Side-chain substitutions in a nanobody designed against a Sphingobium DUF3168 domain-containing protein

A surface rich in alanine and glycine offers few side chains to grip, and any charged groups beside it must be paired or left in water. This was the problem posed by a site on the DUF3168 domain-containing protein from Sphingobium, where a helix and its preceding loop lie next to strands bearing arginine, valine and tryptophan. The binder was a 118-residue nanobody. None of the designs was made or assayed; all structures and effects on binding are computed predictions.

Target sequence: MSAEVAVRGALVAALRGDAALMAGLNGLFDGAPGRASAPYGVVGDCMALDWGAKDLDGRELVVTVSLFDAGEAPARLAGLLARVDAVLRGLGLAGGWRVVGARLVRSRVARTGARDGWQALVDYRVRVVGV

Starting nanobody sequence: QVQLVESGGGLVQPGGSLRLSCVDSRSLISLDGTNWYRQAPGKERELVAALVLPGLTHYADSVKGRFTISRDNAKNTVYLQMRDLKPEDTAVYYCNLEPFNPKAPSPWGQGTQVTVSS

In silico complex, binder last:
């Protein structure tokens, strides 16, 4: 199983299993849903790069998570993003890979063009090694 | 229960500057998710700025480049730095903390008056 498939699956499961996060979402989706009611989350692309540690078979991934909300302001996303960060930092094993680091590398918040629509998008750099 | 208190308003000339403060009087919570709104007489309340996370902010088009929202963690304070103030910035300014649970209360304070006049 490739690192990106394993990590994406583990992340979807861990996000769906986070009670605090899911209390604030109508759903958490693996890839863009056809229909969804805000607030909801989407686990997007995972892009794997060969990290190449000398003594380890390592990979570096960029993992994208999007959160969608509706309201006057985007600031409600703060608590949801905090839960996403906690889940990412707490990932352990993912289908034959051990997560050795995760950190936020890009973030953006913008109106979506929908009525009172807001999107936050976060990219995490995730480093894994084969086990 | 969170109690946010606004301060720093006043009378200023066009082109002037003010810094508004929003504090949690109990210093017990993160101020991520803090908004600044304003309401001028006879107008609807509008979002001015939002601090979603440190480094992740949003501004109304009318204030971009002139206003900066920031947080001082040591003082548990959110600031709205307003520069190049214009008469149309005259309003009562309110901060509030937006809980991510949409059923949680989000009460409004009394606000702080900003008046920009020649």
């Amino acid at each position: 199983m490739s690192a990106e498939v394993a990590v994406r699956g583990a992340l979807v499961a861990a996000l769906r299993g986070d009670a605090a996060l899911m209390a604030g979402l109508n759903g958490l989706f693996d890839g863009a849903p056809g229909r969804a009611s805000a607030p909801y989350g989407v686990v997007g692309d995972c892009m794997a790069l060969d990290w190449g540690a000398k003594d380890l078979d390592g990979r570096e991934l960029v993992v994208t998570v999007s959160l969608f909300d509706a309201g006057e302001a985007p600031a409600r996303l703060a608590g949801l993003l905090a839960r996403v960060d906690a889940v990412l930092r707490g990932l352990g094993l993912a289908g034959g890979w051990r997560v050795v680091g995760a950190r936020l590398v890009r973030s953006r918040v913008a109106r979506t063009g929908a009525r009172d629509g807001w999107q936050a998008l976060v990219d995490y750099r995730v480093r894994v090694v084969g086990v | 229960q969170v109690q946010l208190v606004e301060s720093g308003g006043g009378l200023v000339q066009p082109g002037g500057s003010l810094r508004l403060s929003c504090v949690d009087s109990r210093s017990l919570i993160s101020l991520d998710g803090t908004n600044w709104y304003r309401q001028a007489p006879g107008k609807e309340r509008e979002l001015v700025a939002a601090l979603v996370l440190p480094g992740l902010t949003h501004y109304a088009d009318s204030v971009k480049g002139r206003f900066t929202i920031s947080r001082d963690n040591a003082k548990n304070t959110v600031y709205l730095q307003m520069r190049d103030l214009k008469p149309e910035d005259t309003a009562v300014y309110y901060c509030n903390l937006e809980p991510f649970n949409p059923k949680a209360p989000s009460p409004w304070g009394q606000g702080t008056q900003v008046t920009v006049s020649s």

Residues are numbered sequentially along each chain, not by an antibody scheme. In the starting model, nanobody framework residues Tyr37, Arg45 and Leu47 met target Glu72, Ala73 and Trp118. CDR2 spanned the target helix and the strand from Ser107 to Val109, while CDR3 lay mainly along the helix. Substitutions were all in the nanobody, and each mutant was compared with the best design so far, termed the template.

Changing proline 102 to glycine in CDR3 was predicted to weaken binding. The proline had only grazed target Arg76, and the glycine made no persistent contact, although nanobody Leu53 gained one with target Ala78. So small a contact hardly explains the loss; proline may instead have helped by stiffening the loop.

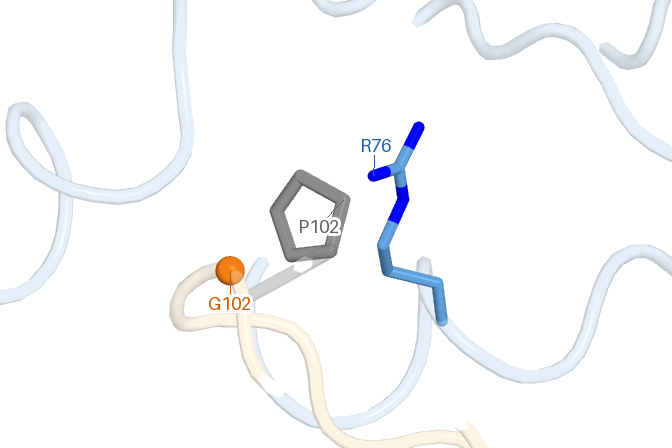
Proline 102 to glycine near target Arg76, with the old side chain in gray, the new one in orange and target residues in blue. These views use one predicted model apiece and draw its polar contacts as dashes; the discussion ignores those that don't recur across predictions.

A mutant combining alanine 50 to leucine and leucine 51 to tyrosine in CDR2 with phenylalanine 100 to tryptophan in CDR3 was strongly disfavored by the calculation. In the template, Ala50 rested against target Pro74, Leu51 brushed target Ala75, and Phe100 lay on target Gly24, Gly79 and Leu80. The mutant could not be placed reliably. All three side chains grew, so crowding was plausible, but none could be singled out.

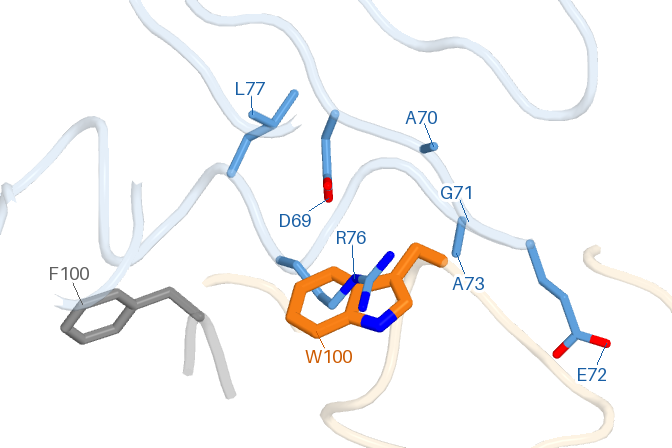
Phenylalanine 100 to tryptophan, overlaid on the template pose, near target Glu72, Ala73, Arg76 and Leu77.

Substitution of histidine 58 to tyrosine in CDR2 left predicted affinity essentially unchanged. The histidine had leaned on target Trp118. Tyrosine kept that contact and also lay against target Arg111, forming a hydrogen bond to it, while nanobody Leu53 picked up target Ala78. The new bond may only have repaid the cost of removing water from its partners. The template kept histidine.

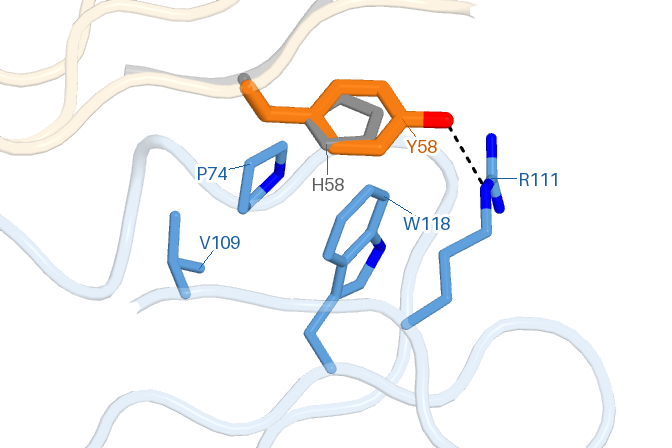
Histidine 58 to tyrosine with target Pro74, Val109, Arg111 and Trp118.

The CDR2 substitution valine 52 to threonine was expected to reduce affinity sharply. Valine had sat among target Pro74, Leu77 and Ala78, and the mutant had no well-defined binding mode. Because threonine has nearly the same shape, with a hydroxyl in place of a methyl, the likely cause was a polar group on a nonpolar patch.

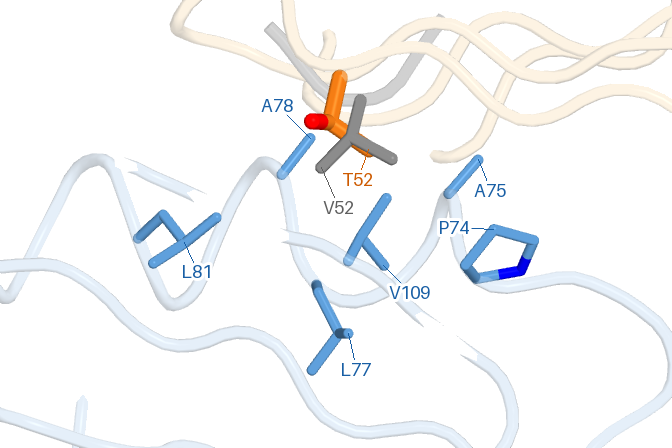
Valine 52 to threonine, overlaid on the template pose, near target Pro74, Leu77 and Ala78.

Together, glycine 33 to phenylalanine in CDR1 and glutamate 98 to serine and phenylalanine 100 to methionine in CDR3 were predicted to weaken binding greatly. Gly33 had been just within reach of target Ala75 and Ala78, and Glu98 had contacted target Ala75 and formed a salt bridge with Arg76. No dependable complex emerged. Added bulk beside the helix, the lost charge pair or the missing ring at position 100 could each have contributed.

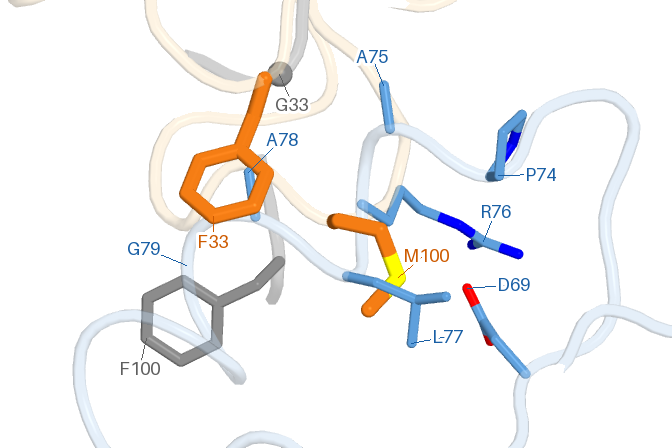
Phenylalanine 100 to methionine and glycine 33 to phenylalanine, overlaid on the template pose, along target Pro74 to Gly79.

The calculation strongly disfavored a mutant carrying asparagine 35 to leucine in CDR1, valine 52 to proline in CDR2 and proline 99 to lysine in CDR3. Asn35 had lightly touched target Ala73 and Ala75, and Pro99 had skirted target Arg76. The mutant's placement was uncertain. Proline might have distorted CDR2 at its contact with the helix, and lysine brought positive charge near the target arginine, but these effects were not separated.

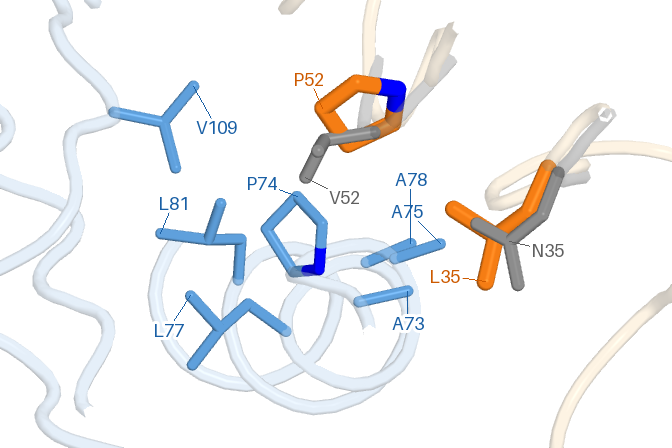
Valine 52 to proline and asparagine 35 to leucine, overlaid on the template pose, near target Ala73, Pro74, Ala75 and Ala78.

A large drop in affinity was expected for leucine 56 to tyrosine in CDR2. Leucine had lain along target Ser107, Arg108 and Val109, whereas the mutant found no convincing position on the target. A long, rigid ring with a polar tip may have fitted this strand less well than a compact aliphatic group.

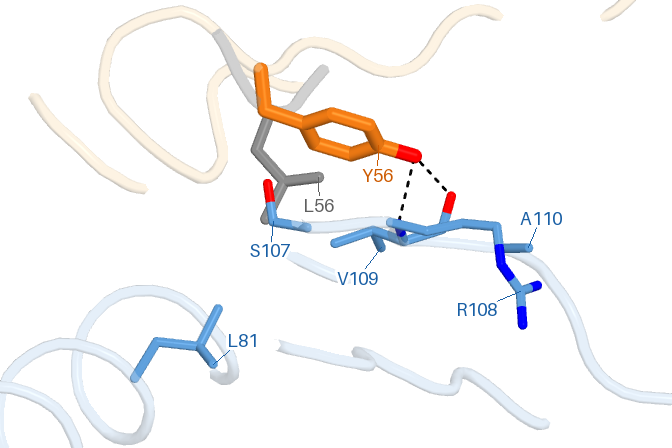
Leucine 56 to tyrosine with target Leu81, Ser107, Arg108 and Val109.

Changing valine 52 to leucine was predicted to strengthen binding. The longer side chain kept target Pro74 and Ala78, gave up Leu77, and reached Ala75 and Val109. It thus linked the helix to the strand, probably covering more nonpolar surface without introducing a polar atom. This mutant became the template.

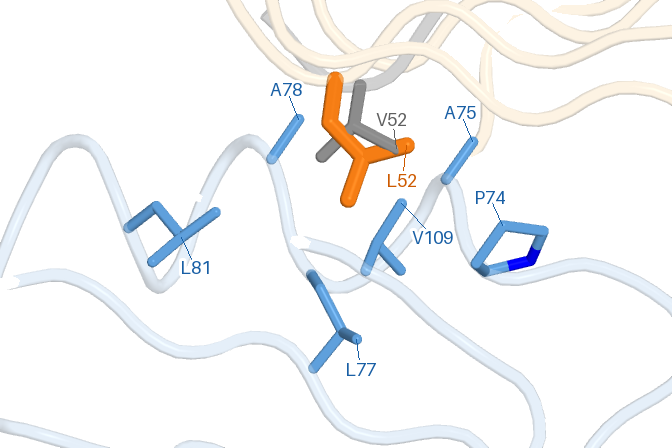
Valine 52 to leucine with target Pro74, Ala75, Leu77, Ala78 and Val109.

Combining glycine 33 to alanine, leucine 52 to glycine and phenylalanine 100 to tyrosine was expected to reduce affinity severely. In the new template, Phe100 contacted target Ala20, Arg76, Gly79 and Leu80, and Gly33 remained at the edge of the helix. The mutant could not be positioned with confidence. Removing the leucine that joined helix and strand was a plausible cause, although the added methyl and hydroxyl were not tested apart from it.

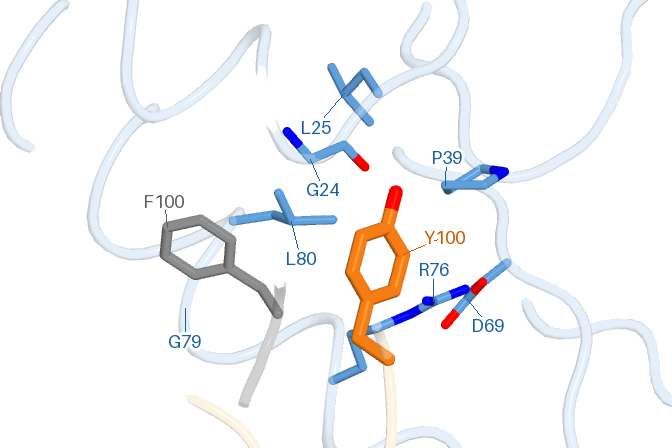
Phenylalanine 100 to tyrosine, overlaid on the template pose, near target Gly24, Arg76, Gly79 and Leu80.

The single substitution leucine 53 to glycine in CDR2 was heavily disfavored by the calculation. Leu53 had rested on target Leu81, and without it no reliable complex was obtained. In this template, either the leucine–leucine contact or the restraint that a side chain places on the loop appeared to matter.

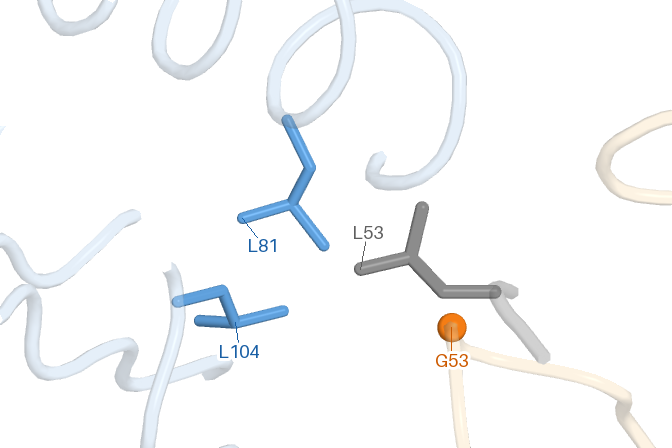
Leucine 53 to glycine, overlaid on the template pose, near target Leu81 and Leu104.

A mutant with aspartate 32 to glycine in CDR1, leucine 53 to glycine and histidine 58 to phenylalanine was expected to enhance affinity. Gly32, like the aspartate, only skimmed target Ala78, and Gly53 had no lasting contact. Phe58 lay against both Arg111 and Trp118 of the target, where histidine had reached only the tryptophan. Elsewhere, nanobody Asn35 gained a hydrogen bond to the backbone of target Ala75, and Phe100 exchanged target Leu80 for Ala78.

Since glycine 53 alone had been predicted to be very damaging, one or both accompanying substitutions apparently compensated for it. A nonpolar ring may have suited the tryptophan and the flat face of the arginine, or removing the aspartate may have let the loops settle differently. Neither was isolated, and all three substitutions passed into the template.

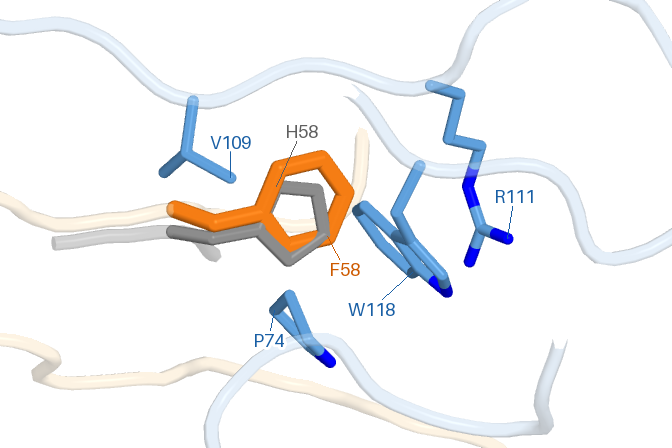
Histidine 58 to phenylalanine with target Pro74, Val109, Arg111 and Trp118.

Binding was predicted to weaken markedly on changing asparagine 35 to methionine. Asparagine had contacted target Ala73 as well as bonding to the Ala75 backbone. Methionine merely rested against Ala75, while nanobody Leu52 lost target Ala75 and Phe100 lost target Ala78. The longer side chain lacked the amide needed for that bond and may also have pushed its neighbors off the helix.

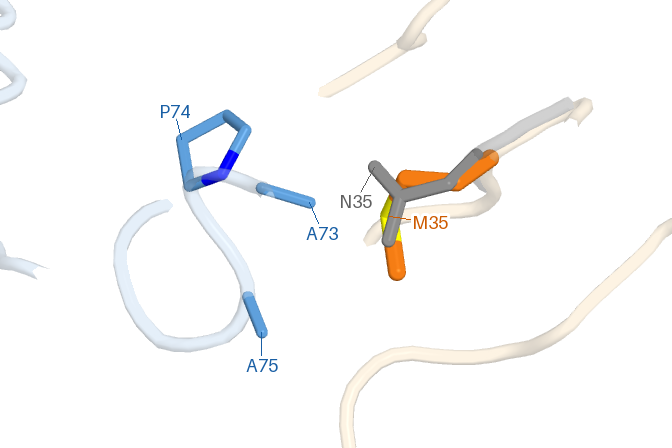
Asparagine 35 to methionine with target Ala73, Pro74 and Ala75.

The substitution leucine 56 to arginine was strongly disfavored by the calculation. The contacts of leucine with target Ser107, Arg108 and Val109 gave way to a complex with no settled arrangement. Charge repulsion from target Arg108 was possible, but neutral tyrosine had also fared badly here, suggesting that the shape and nonpolar character of leucine mattered more generally.

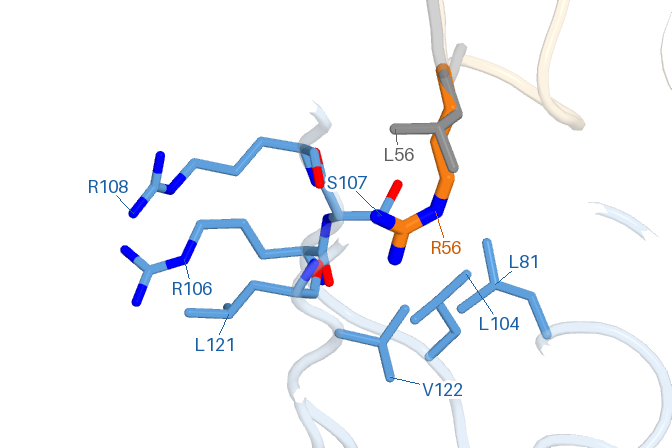
Leucine 56 to arginine, overlaid on the template pose, near target Arg106, Ser107 and Arg108.

Much lower affinity was expected when glycine 33 to threonine, leucine 56 to phenylalanine and glutamate 98 to glutamine were introduced together. Gly33 had bordered target Ala75 and Ala78, Leu56 had covered the strand, and Glu98 had lain against target Ala75 and Arg76, by then without a steady salt bridge. The mutant's orientation was unresolved. A poorly fitting ring at position 56 would agree with the tyrosine result, but crowding at 33 or lost charge at 98 could not be excluded.

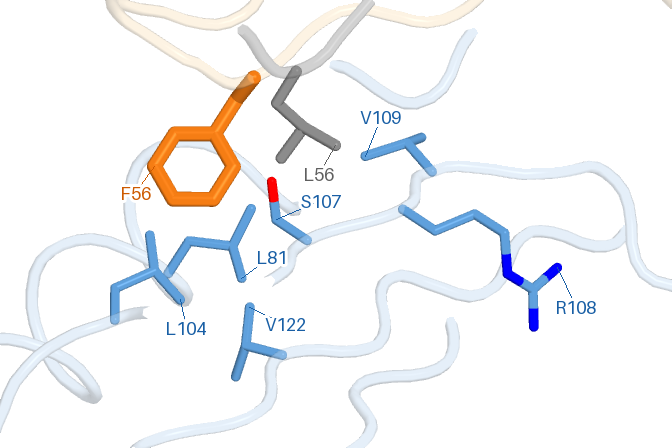
Leucine 56 to phenylalanine with target Leu81, Ser107, Arg108 and Val109.

Changing phenylalanine 58 to glutamate was predicted to weaken binding substantially. The ring had covered target Arg111 and Trp118, and the mutant yielded no trustworthy model of the complex. Although a carboxylate could in principle pair with the arginine, it was presumably a poor replacement for an aromatic face against the tryptophan.

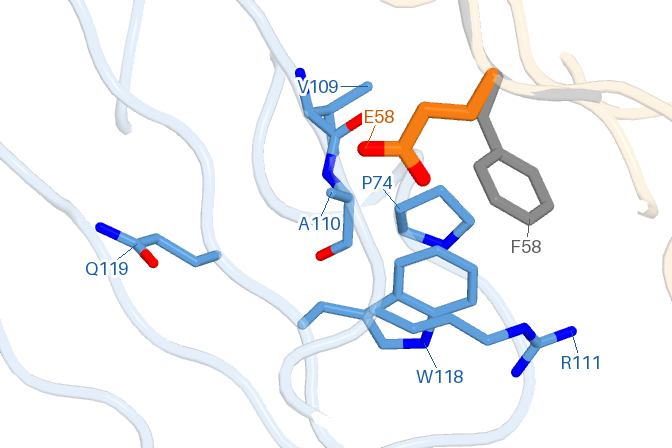
Phenylalanine 58 to glutamate, overlaid on the template pose, near target Val109, Arg111 and Trp118.

The calculation also strongly disfavored phenylalanine 58 to serine. Again the binding mode was undefined, and so short a side chain was unlikely to span target Arg111 and Trp118. As serine is uncharged, loss of the ring offered the simplest explanation for both mutants, consistent with the tolerance of histidine and tyrosine in the starting design.

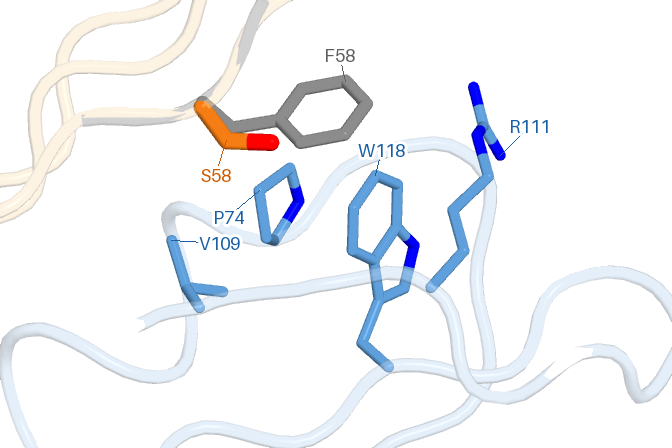
Phenylalanine 58 to serine, overlaid on the template pose, near target Pro74, Arg111 and Trp118.

A mutant bearing glycine 32 to aspartate, threonine 57 to serine in CDR2 and phenylalanine 100 to aspartate was expected to reduce affinity greatly. Gly32 and Thr57 had made only marginal contact with target Ala78 and Val109, respectively, whereas Phe100 had covered target Ala78, Gly79 and Ala82. No secure placement was found. A carboxylate on that nonpolar helical face was probably costly, though restoring Asp32 beside Gly53 could also have been responsible.

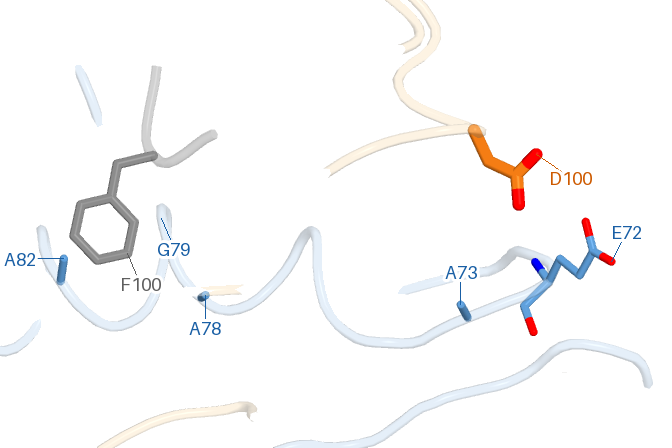
Phenylalanine 100 to aspartate, overlaid on the template pose, near target Ala78, Gly79 and Ala82.

Substitution of glutamate 98 to aspartate was predicted to weaken binding sharply. Glutamate had extended along target Ala75 and Arg76, and the mutant lacked a credible bound arrangement. The charge was unchanged, so the loss of one methylene probably shortened the reach along these residues or drew the carboxylate into a less suitable position.

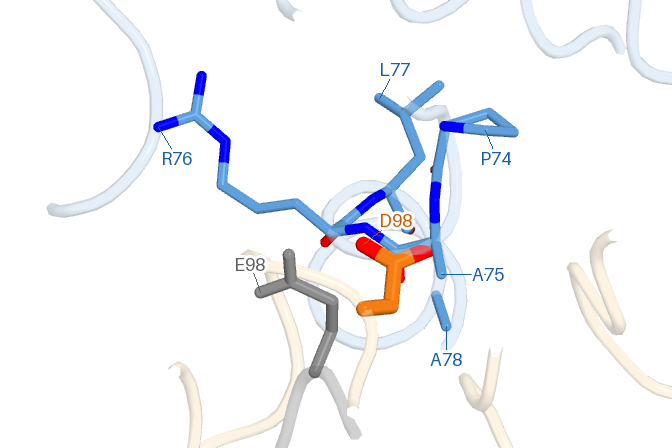
Glutamate 98 to aspartate, overlaid on the template pose, near target Pro74, Ala75 and Arg76.

The best design overall therefore carried aspartate 32 to glycine, valine 52 to leucine, leucine 53 to glycine and histidine 58 to phenylalanine. It was strongly favored by the calculation over the starting nanobody, although confidence in its modelled interface was only moderate.

Final nanobody sequence: QVQLVESGGGLVQPGGSLRLSCVDSRSLISLGGTNWYRQAPGKERELVAALLGPGLTFYADSVKGRFTISRDNAKNTVYLQMRDLKPEDTAVYYCNLEPFNPKAPSPWGQGTQVTVSS

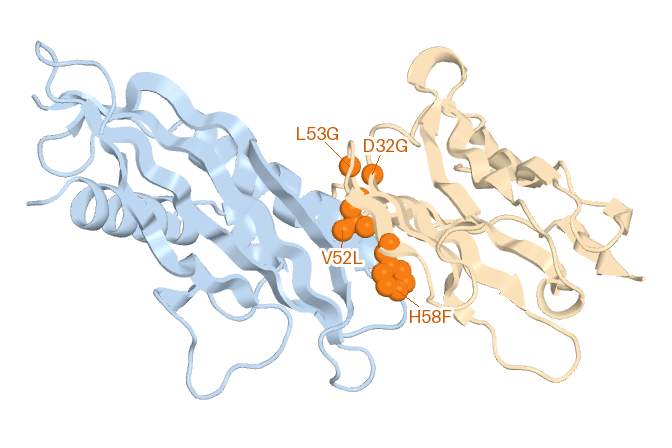
The whole final complex, with the target in pale blue, the nanobody in pale orange and side chains differing from the start as orange spheres.

For this target, the predictions favored closely fitted nonpolar side chains in CDR2: leucine at 52 between the target helix and Val109, leucine at 56 along target Ser107 to Val109, and an aromatic ring at 58 against target Arg111 and Trp118. Along the helix, they favored asparagine at 35, bonded to the target Ala75 backbone, and the full length of glutamate at 98 beside target Arg76. Nanobody Phe100 covered target Ala78, Gly79 and Ala82 and Ala50 met target Pro74, but these positions, like Gly33, were varied only in combinations, all disfavored. The unaltered framework residues Tyr37, Arg45 and Leu47 completed the interface, with Arg45 forming a salt bridge to target Glu72.

The predictions argued against threonine at 52, tyrosine or arginine at 56, glutamate or serine at 58, methionine at 35, aspartate at 98 and glycine at 102. Glycine at 53 was favored only in company with Gly32 and Phe58 and was disfavored on its own.